# Mutating a nanobody against a DUF2849 protein

The target was a DUF2849 domain-containing protein from Paracoccaceae.

Target sequence: MSRKFIPGVISANDLREGHVVYMNDAGRWVLRLSDAAYLDDPVIAEMWLSIANAQTDRVVGAYLAPATLGPNGPEPAHFREAFRASGPSIEIPGS

Starting nanobody, numbered sequentially: QVQLVETGGGLVQAGGSLRLSCATSGFTFNIRFMGWYRQAPGKERELVASISSEGYTIYADSVKGRFTISRDNAKNTISLEMNSLKPDDTAVYYCNIIRRDGGYTFNWGQGTQVTVSS

Backbone model:
Amino acid sequence: MSRKFIPGVISANDLREGHVVYMNDAGRWVLRLSDAAYLDDPVIAEMWLSIANAQTDRVVGAYLAPATLGPNGPEPAHFREAFRASGPSIEIPGS
Amino acid sequence: QVQLVETGGGLVQAGGSLRLSCATSGFTFNIRFMGWYRQAPGKERELVASISSEGYTIYADSVKGRFTISRDNAKNTISLEMNSLKPDDTAVYYCNIIRRDGGYTFNWGQGTQVTVSS
């Protein structure tokens, strides 16, 4: 089933430490969602995701995480992404 | 305005090689990607290879191991070394840059024909 493109940020987990990372507008991994590149074009998102997926020695599980653009940069689009963005957690509710 | 000039296309036998070059002129700051797309008759334009501002490369699966993209940042030029060419590589090849200035801006060259005969 084809789905309409949903803007977002590229998120992954650091291979060695396991923490959540985000790709910024220079293609570098950063720790804060607000510093991530907001990707609202499907061609650009696919290009950056291809680069992220090729970095198997640095990150795992790269994907386009839905996000909205707030006054201080990208913000989570829903609870799961908000939970990921809050940093390391002891517990993840359901899903 | 940004201008893109492709060179190096032509007719080549299957198994042969070509080198495409693209020179950019005009406003070239904030480049995020430089690369090559191609379009064969009756098909959609597709990414062939691209290189990011940090030097990461992207290749279509169909060209991995055969094509090599390279970039000269001082000259704002890119090249595509095409080896082991197949008839399926026949297409118009377009040079492309993608800049970041608020949003993403795509700039395209006029294209150069590559024809691979069997």

Every structure and binding effect described here was predicted by computation, not measured.

## Design 1: S50R and S52N

In the starting nanobody, the first template for mutation, Ser50 and Ser52 of CDR2 grazed the target's Met47 and Ile51, respectively. Changing them to arginine and asparagine gave a poorer predicted binder. No reliable pose emerged; the larger polar groups may have crowded this hydrophobic surface, but their effects could not be separated.

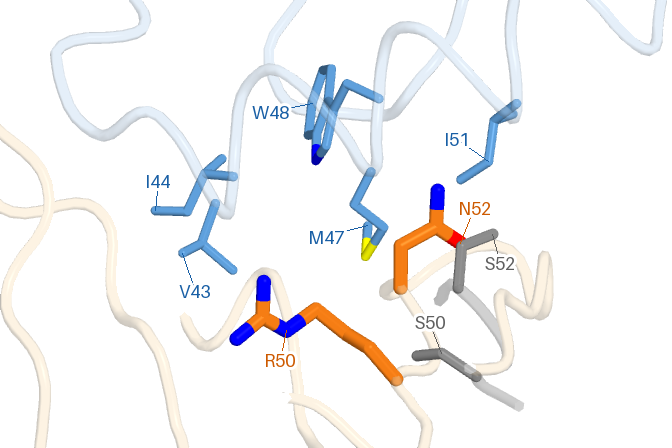
S50R and S52N near target Met47 and Ile51, with old side chains gray, new ones orange and target residues blue. These views use one predicted model apiece and draw its polar contacts as dashes; the text counts only contacts that most of the models share.

## Design 2: F33G

This mutation removed a CDR1 ring that lay against the target's helix at Met47, Trp48 and Ile51. Predicted binding was weaker. The complex could not be modelled with confidence, probably because glycine left nothing to cover that nonpolar patch.

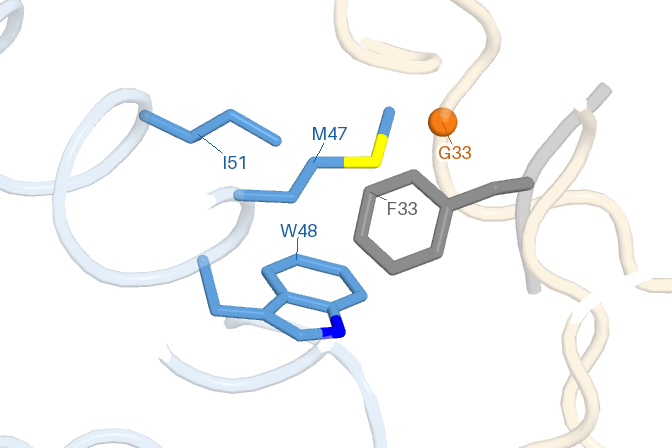
F33G beside target Met47, Trp48 and Ile51.

## Design 3: R32K

Arg32 in CDR1, hydrogen-bonded to the backbone of target Asp25, became lysine. The mutation was predicted to be neutral and was not kept. Lys32 formed a salt bridge with Asp25, while binder Tyr104 lost its hydrogen bond to target Trp48, so gain and loss may have cancelled.

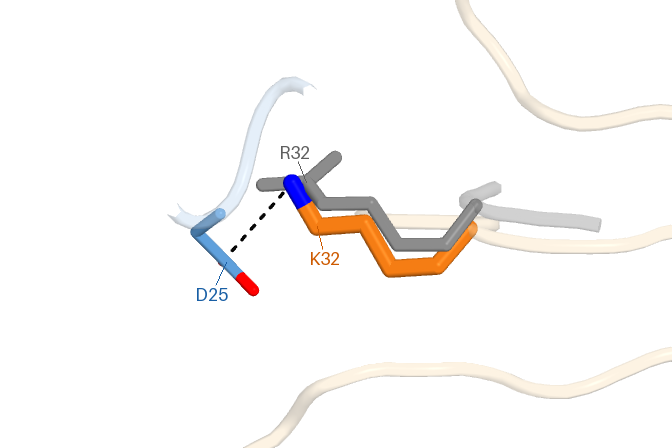
R32K next to target Asp25.

## Design 4: Y104Q

Glutamine replaced Tyr104 of CDR3, which hydrogen-bonded to target Asp25 and Trp48 and rested on Ile44. The design ranked level with the template, which stayed in place. In a different pose, Gln104 hydrogen-bonded to the target backbone at Tyr38, Asp40 and Asp41 and touched Leu39 and Ile44. This polar network apparently compensated for the ring.

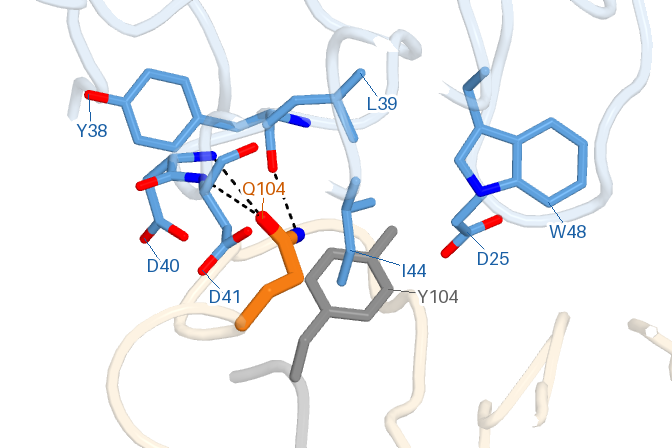
Y104Q among target Asp25, Tyr38, Asp40, Asp41 and Ile44.

## Design 5: F33V

Binder Phe33, the ring covering target Met47, Trp48 and Ile51, was shortened to valine. The predicted effect was negative, and the pose was uncertain. Hydrophobicity alone seemed insufficient, as a short branched side chain cannot span the same surface as a flat ring.

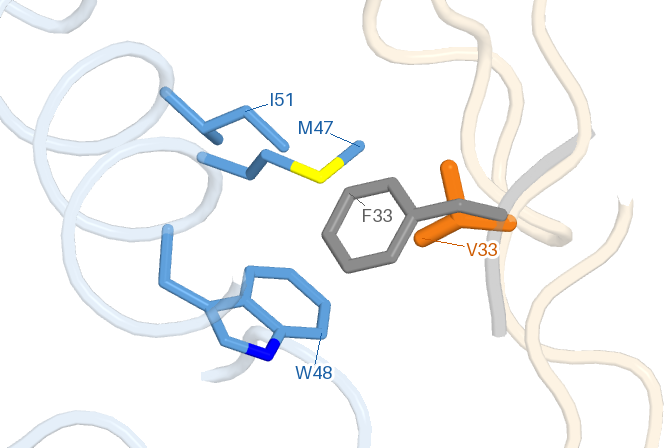
F33V laid onto the template's pose, with target Met47, Trp48 and Ile51.

## Design 6: Y104G

Glycine at binder position 104 eliminated the side chain that reached target Asp25, Ile44 and Trp48. This design ranked worse and had no dependable pose. Presumably glycine could supply neither tyrosine's packing nor glutamine's alternative side-chain hydrogen bonds.

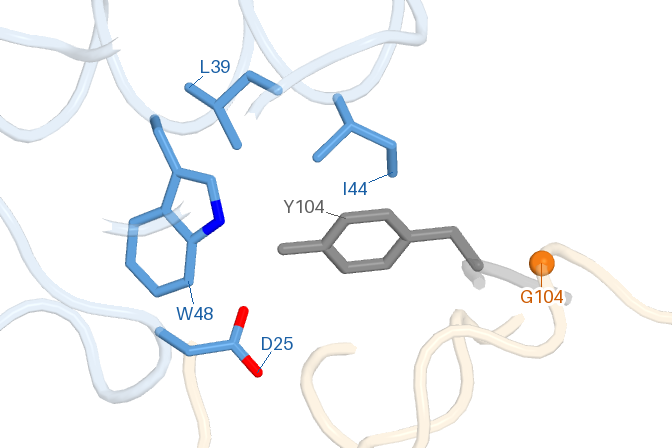
Y104G on the template's pose, near target Asp25, Ile44 and Trp48.

## Design 7: S52R

Binder Ser52, in only marginal contact with target Ile51, became arginine. The change was predicted to be deleterious. No convincing complex was found, but a long charged side chain may have lacked room where serine fitted.

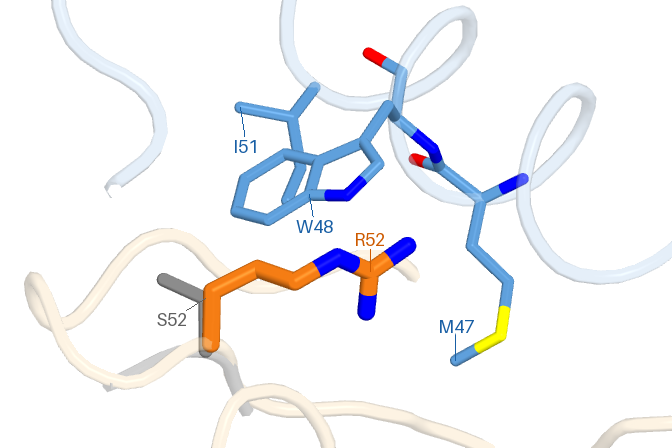
S52R overlaid on the template's pose, with target Met47, Trp48 and Ile51.

## Design 8: Y104K and F106G

Two CDR3 rings were replaced: Tyr104, which contacted target Asp25, Ile44 and Trp48, by lysine, and Phe106, which lay on target Val43 and Ile44, by glycine. The result was a poorer predicted binder with no trustworthy pose. Losing both rings may have uncovered Ile44, though neither mutation could be blamed individually.

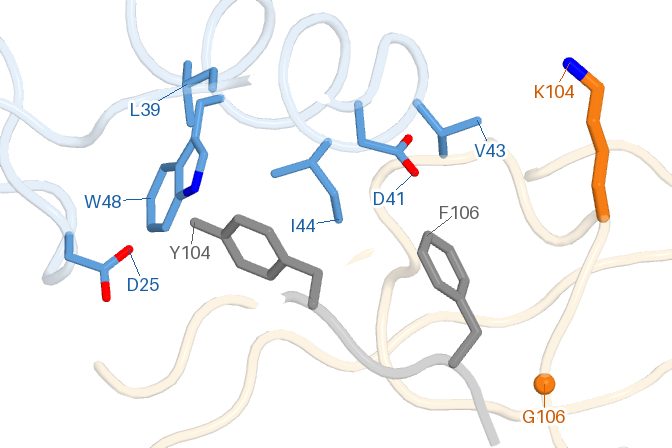
Y104K and F106G on the template's pose, around target Asp25, Val43, Ile44 and Trp48.

## Design 9: Y56T

Tyr56 in CDR2 leaned on target Ile51 and Gln55 and hydrogen-bonded to Arg58. With threonine there, predicted binding was weaker. The pose was unresolved; threonine kept a hydroxyl but was probably too short to reach the same partners.

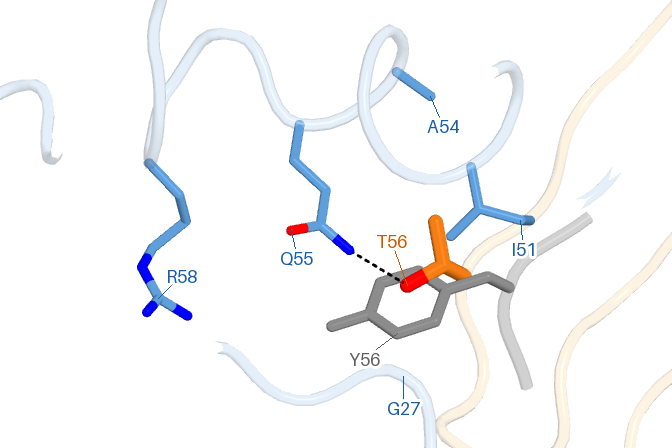
Y56T facing target Ile51, Gln55 and Arg58.

## Design 10: Y56W and F106A

Binder Tyr56, which met target Ile51, Gln55 and Arg58, grew to tryptophan, while Phe106, lying on target Val43 and Ile44, shrank to alanine. The design ranked far better and became the template.

The nanobody shifted, placing Trp56 against target Arg28 and Arg58 and Ala106 against Met47. Framework residues Tyr37 and Leu47 now reached target Met47 and Ser50, respectively. Binder Phe33 traded target Met47 for Gly27, and binder Ile58 left Met47 and Ser50. Removing the bulky ring at 106 may have let the framework settle onto the helix, although this design alone could not apportion the credit.

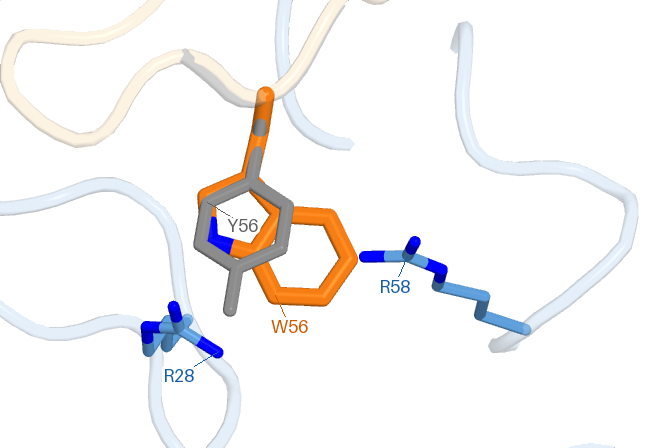
Y56W with target Arg28 and Arg58, the old binder laid onto the new pose.

## Design 11: F33H and Y104S

In the new template, Phe33 touched target Gly27, Trp48 and Ile51, while Tyr104 hydrogen-bonded to target Asp25 and nestled among Ala37, Leu39, Ile44 and Trp48. Substituting histidine and serine, respectively, made predicted binding far weaker. No reliable pose remained, plausibly because two areas of nonpolar packing were disturbed at once.

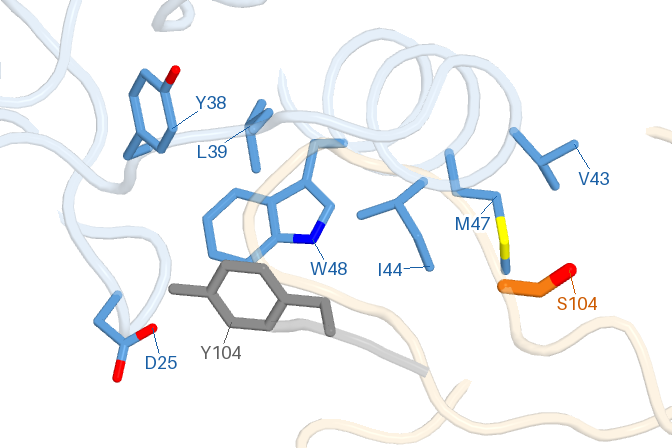
Y104S placed on the template's pose, near target Asp25, Leu39, Ile44 and Trp48.

## Design 12: F33Y

This mutation added a hydroxyl to binder Phe33, beside target Gly27, Trp48 and Ile51. Its predicted effect was negative. Tyr33 stayed against Trp48 and Ile51 and hydrogen-bonded to the Gly27 backbone, but binder Glu54 lost its packing with target Arg28. The new bond perhaps failed to repay that loss and the cost of burying a polar group.

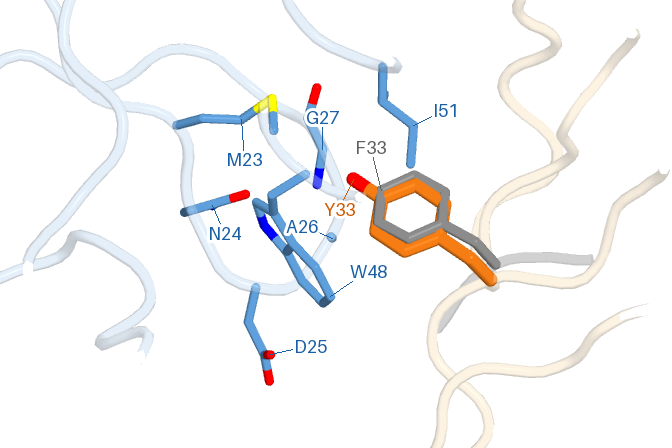
F33Y alongside target Gly27, Trp48 and Ile51.

## Design 13: S50N and T105I

Binder Ser50 and Thr105, which only brushed target Ile51 and Ile44, became asparagine and isoleucine. Predicted binding was essentially unchanged, and neither mutation was carried forward. Asn50 made fuller contact with Ile51, evidently to little effect, while Ile105 still hardly reached Ile44.

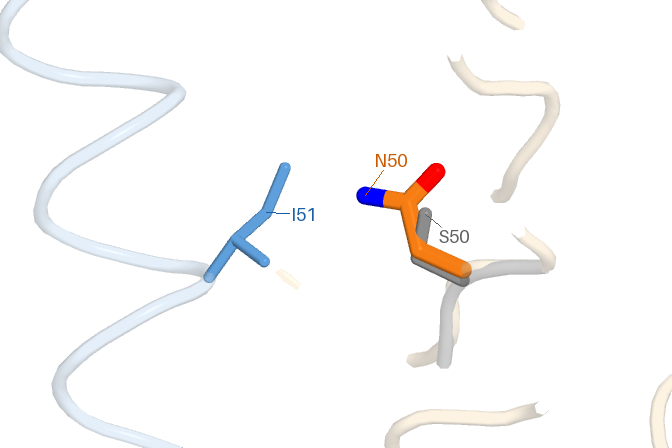
S50N beside target Ile51.

## Design 14: Y104W

Tryptophan replaced binder Tyr104, which bonded to target Asp25 and sat among Ala37, Leu39, Ile44 and Trp48. The mutation was predicted to be deleterious. Trp104 kept those neighbours but hydrogen-bonded to the target's Tyr38 backbone instead of Asp25. Among other changes, binder Arg100 lost its salt bridge to Asp25, and Trp56 parted from target Arg58. The looser hold on Asp25 was a likely cause.

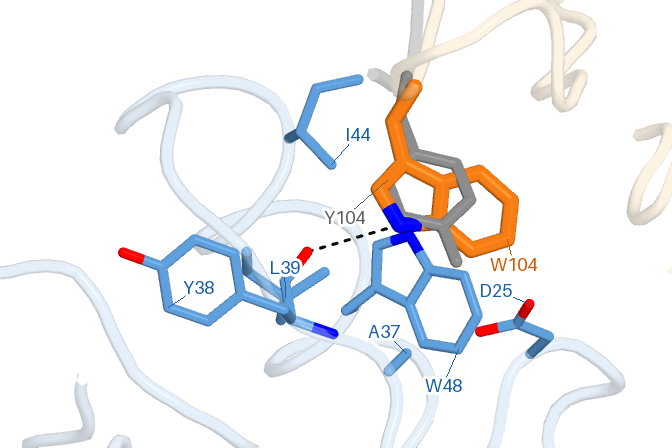
Y104W among target Asp25, Tyr38, Leu39, Ile44 and Trp48.

## Design 15: A106H

Binder Ala106, tucked against target Met47, became histidine. This design ranked far worse. His106 scarcely met target Ile44, and the pose shifted: binder Phe33 and Ile58 returned to target Met47, while framework Tyr37 and Leu47 lost their helix contacts. A ring at 106 seemed to push the nanobody back toward its starting arrangement.

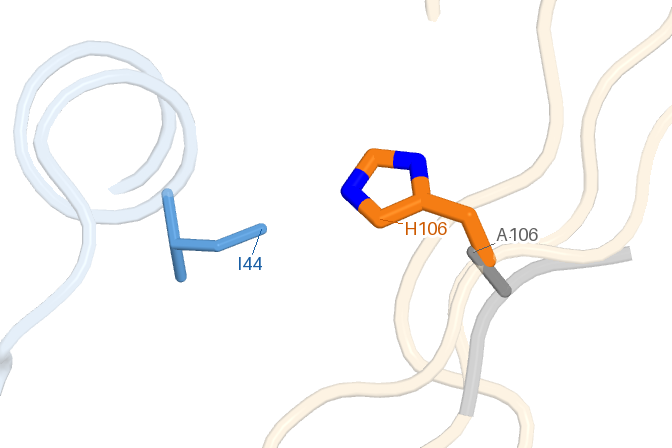
A106H near target Ile44, the old binder laid onto the new pose.

## Design 16: W56Y

Binder Trp56, lying against target Arg28 and Arg58, reverted to tyrosine. The result was a better predicted binder and became the template. Tyr56 contacted target Gly27, Gln55 and Arg58, hydrogen-bonding to the latter two. Binder Phe33 also reached target Ala26, whose backbone gained a hydrogen bond with binder Ser52. A hydroxyl-tipped ring probably suited this polar edge better than tryptophan did.

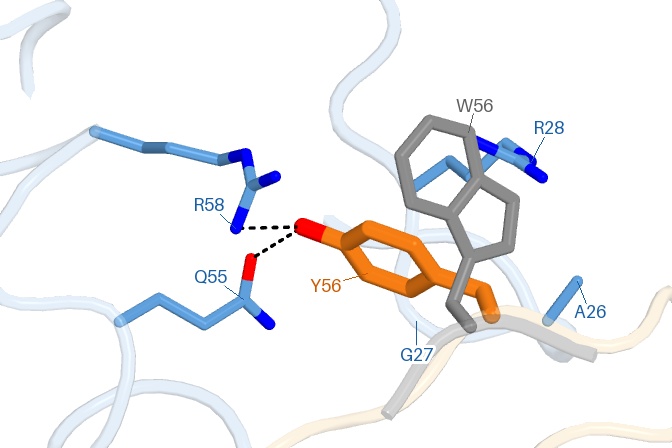
W56Y with target Gly27, Arg28, Gln55 and Arg58.

## The final design: F106A

Design 16 was the best overall: QVQLVETGGGLVQAGGSLRLSCATSGFTFNIRFMGWYRQAPGKERELVASISSEGYTIYADSVKGRFTISRDNAKNTISLEMNSLKPDDTAVYYCNIIRRDGGYTANWGQGTQVTVSS

It ranked far better than the start and had a confidently modelled interface. With Tyr56 restored, F106A was the only difference and therefore accounted for the predicted gain.

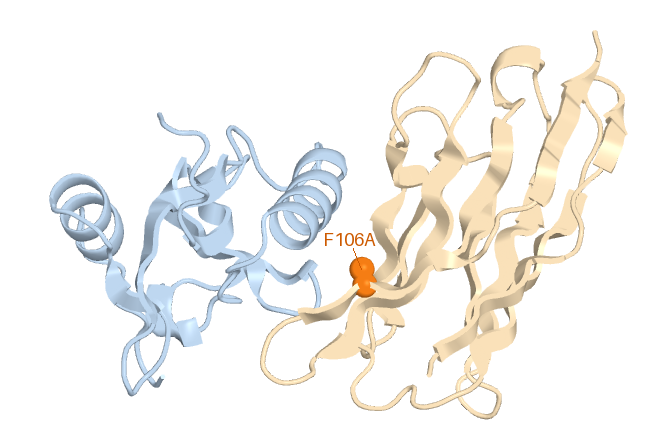
The final complex, with the target pale blue, the binder pale orange and the F106A side chain as orange spheres.

## What the target wants from a binder

Above all, the predictions favored a small side chain, alanine, at binder position 106, where it joined Tyr37, Ile98 and Trp108 around target Met47. Phenylalanine and histidine there fared far worse.

Three binder rings carried much of the remaining interface: nonpolar Phe33 on target Trp48 and Ile51, Tyr56 bonding to target Gln55 and Arg58, and Tyr104 linking target Asp25 with the hydrophobic surface around Ile44. Glutamine matched Tyr104 in the starting nanobody, but in another pose. Complementary charges completed the site, with binder Arg32 and Arg100 facing target Asp25 and binder Glu54 facing target Arg28.

The predictions argued against shrinking Phe33 or adding a hydroxyl to it, against threonine or tryptophan at 56, against glycine or tryptophan at 104, and against arginine in place of the small Ser52.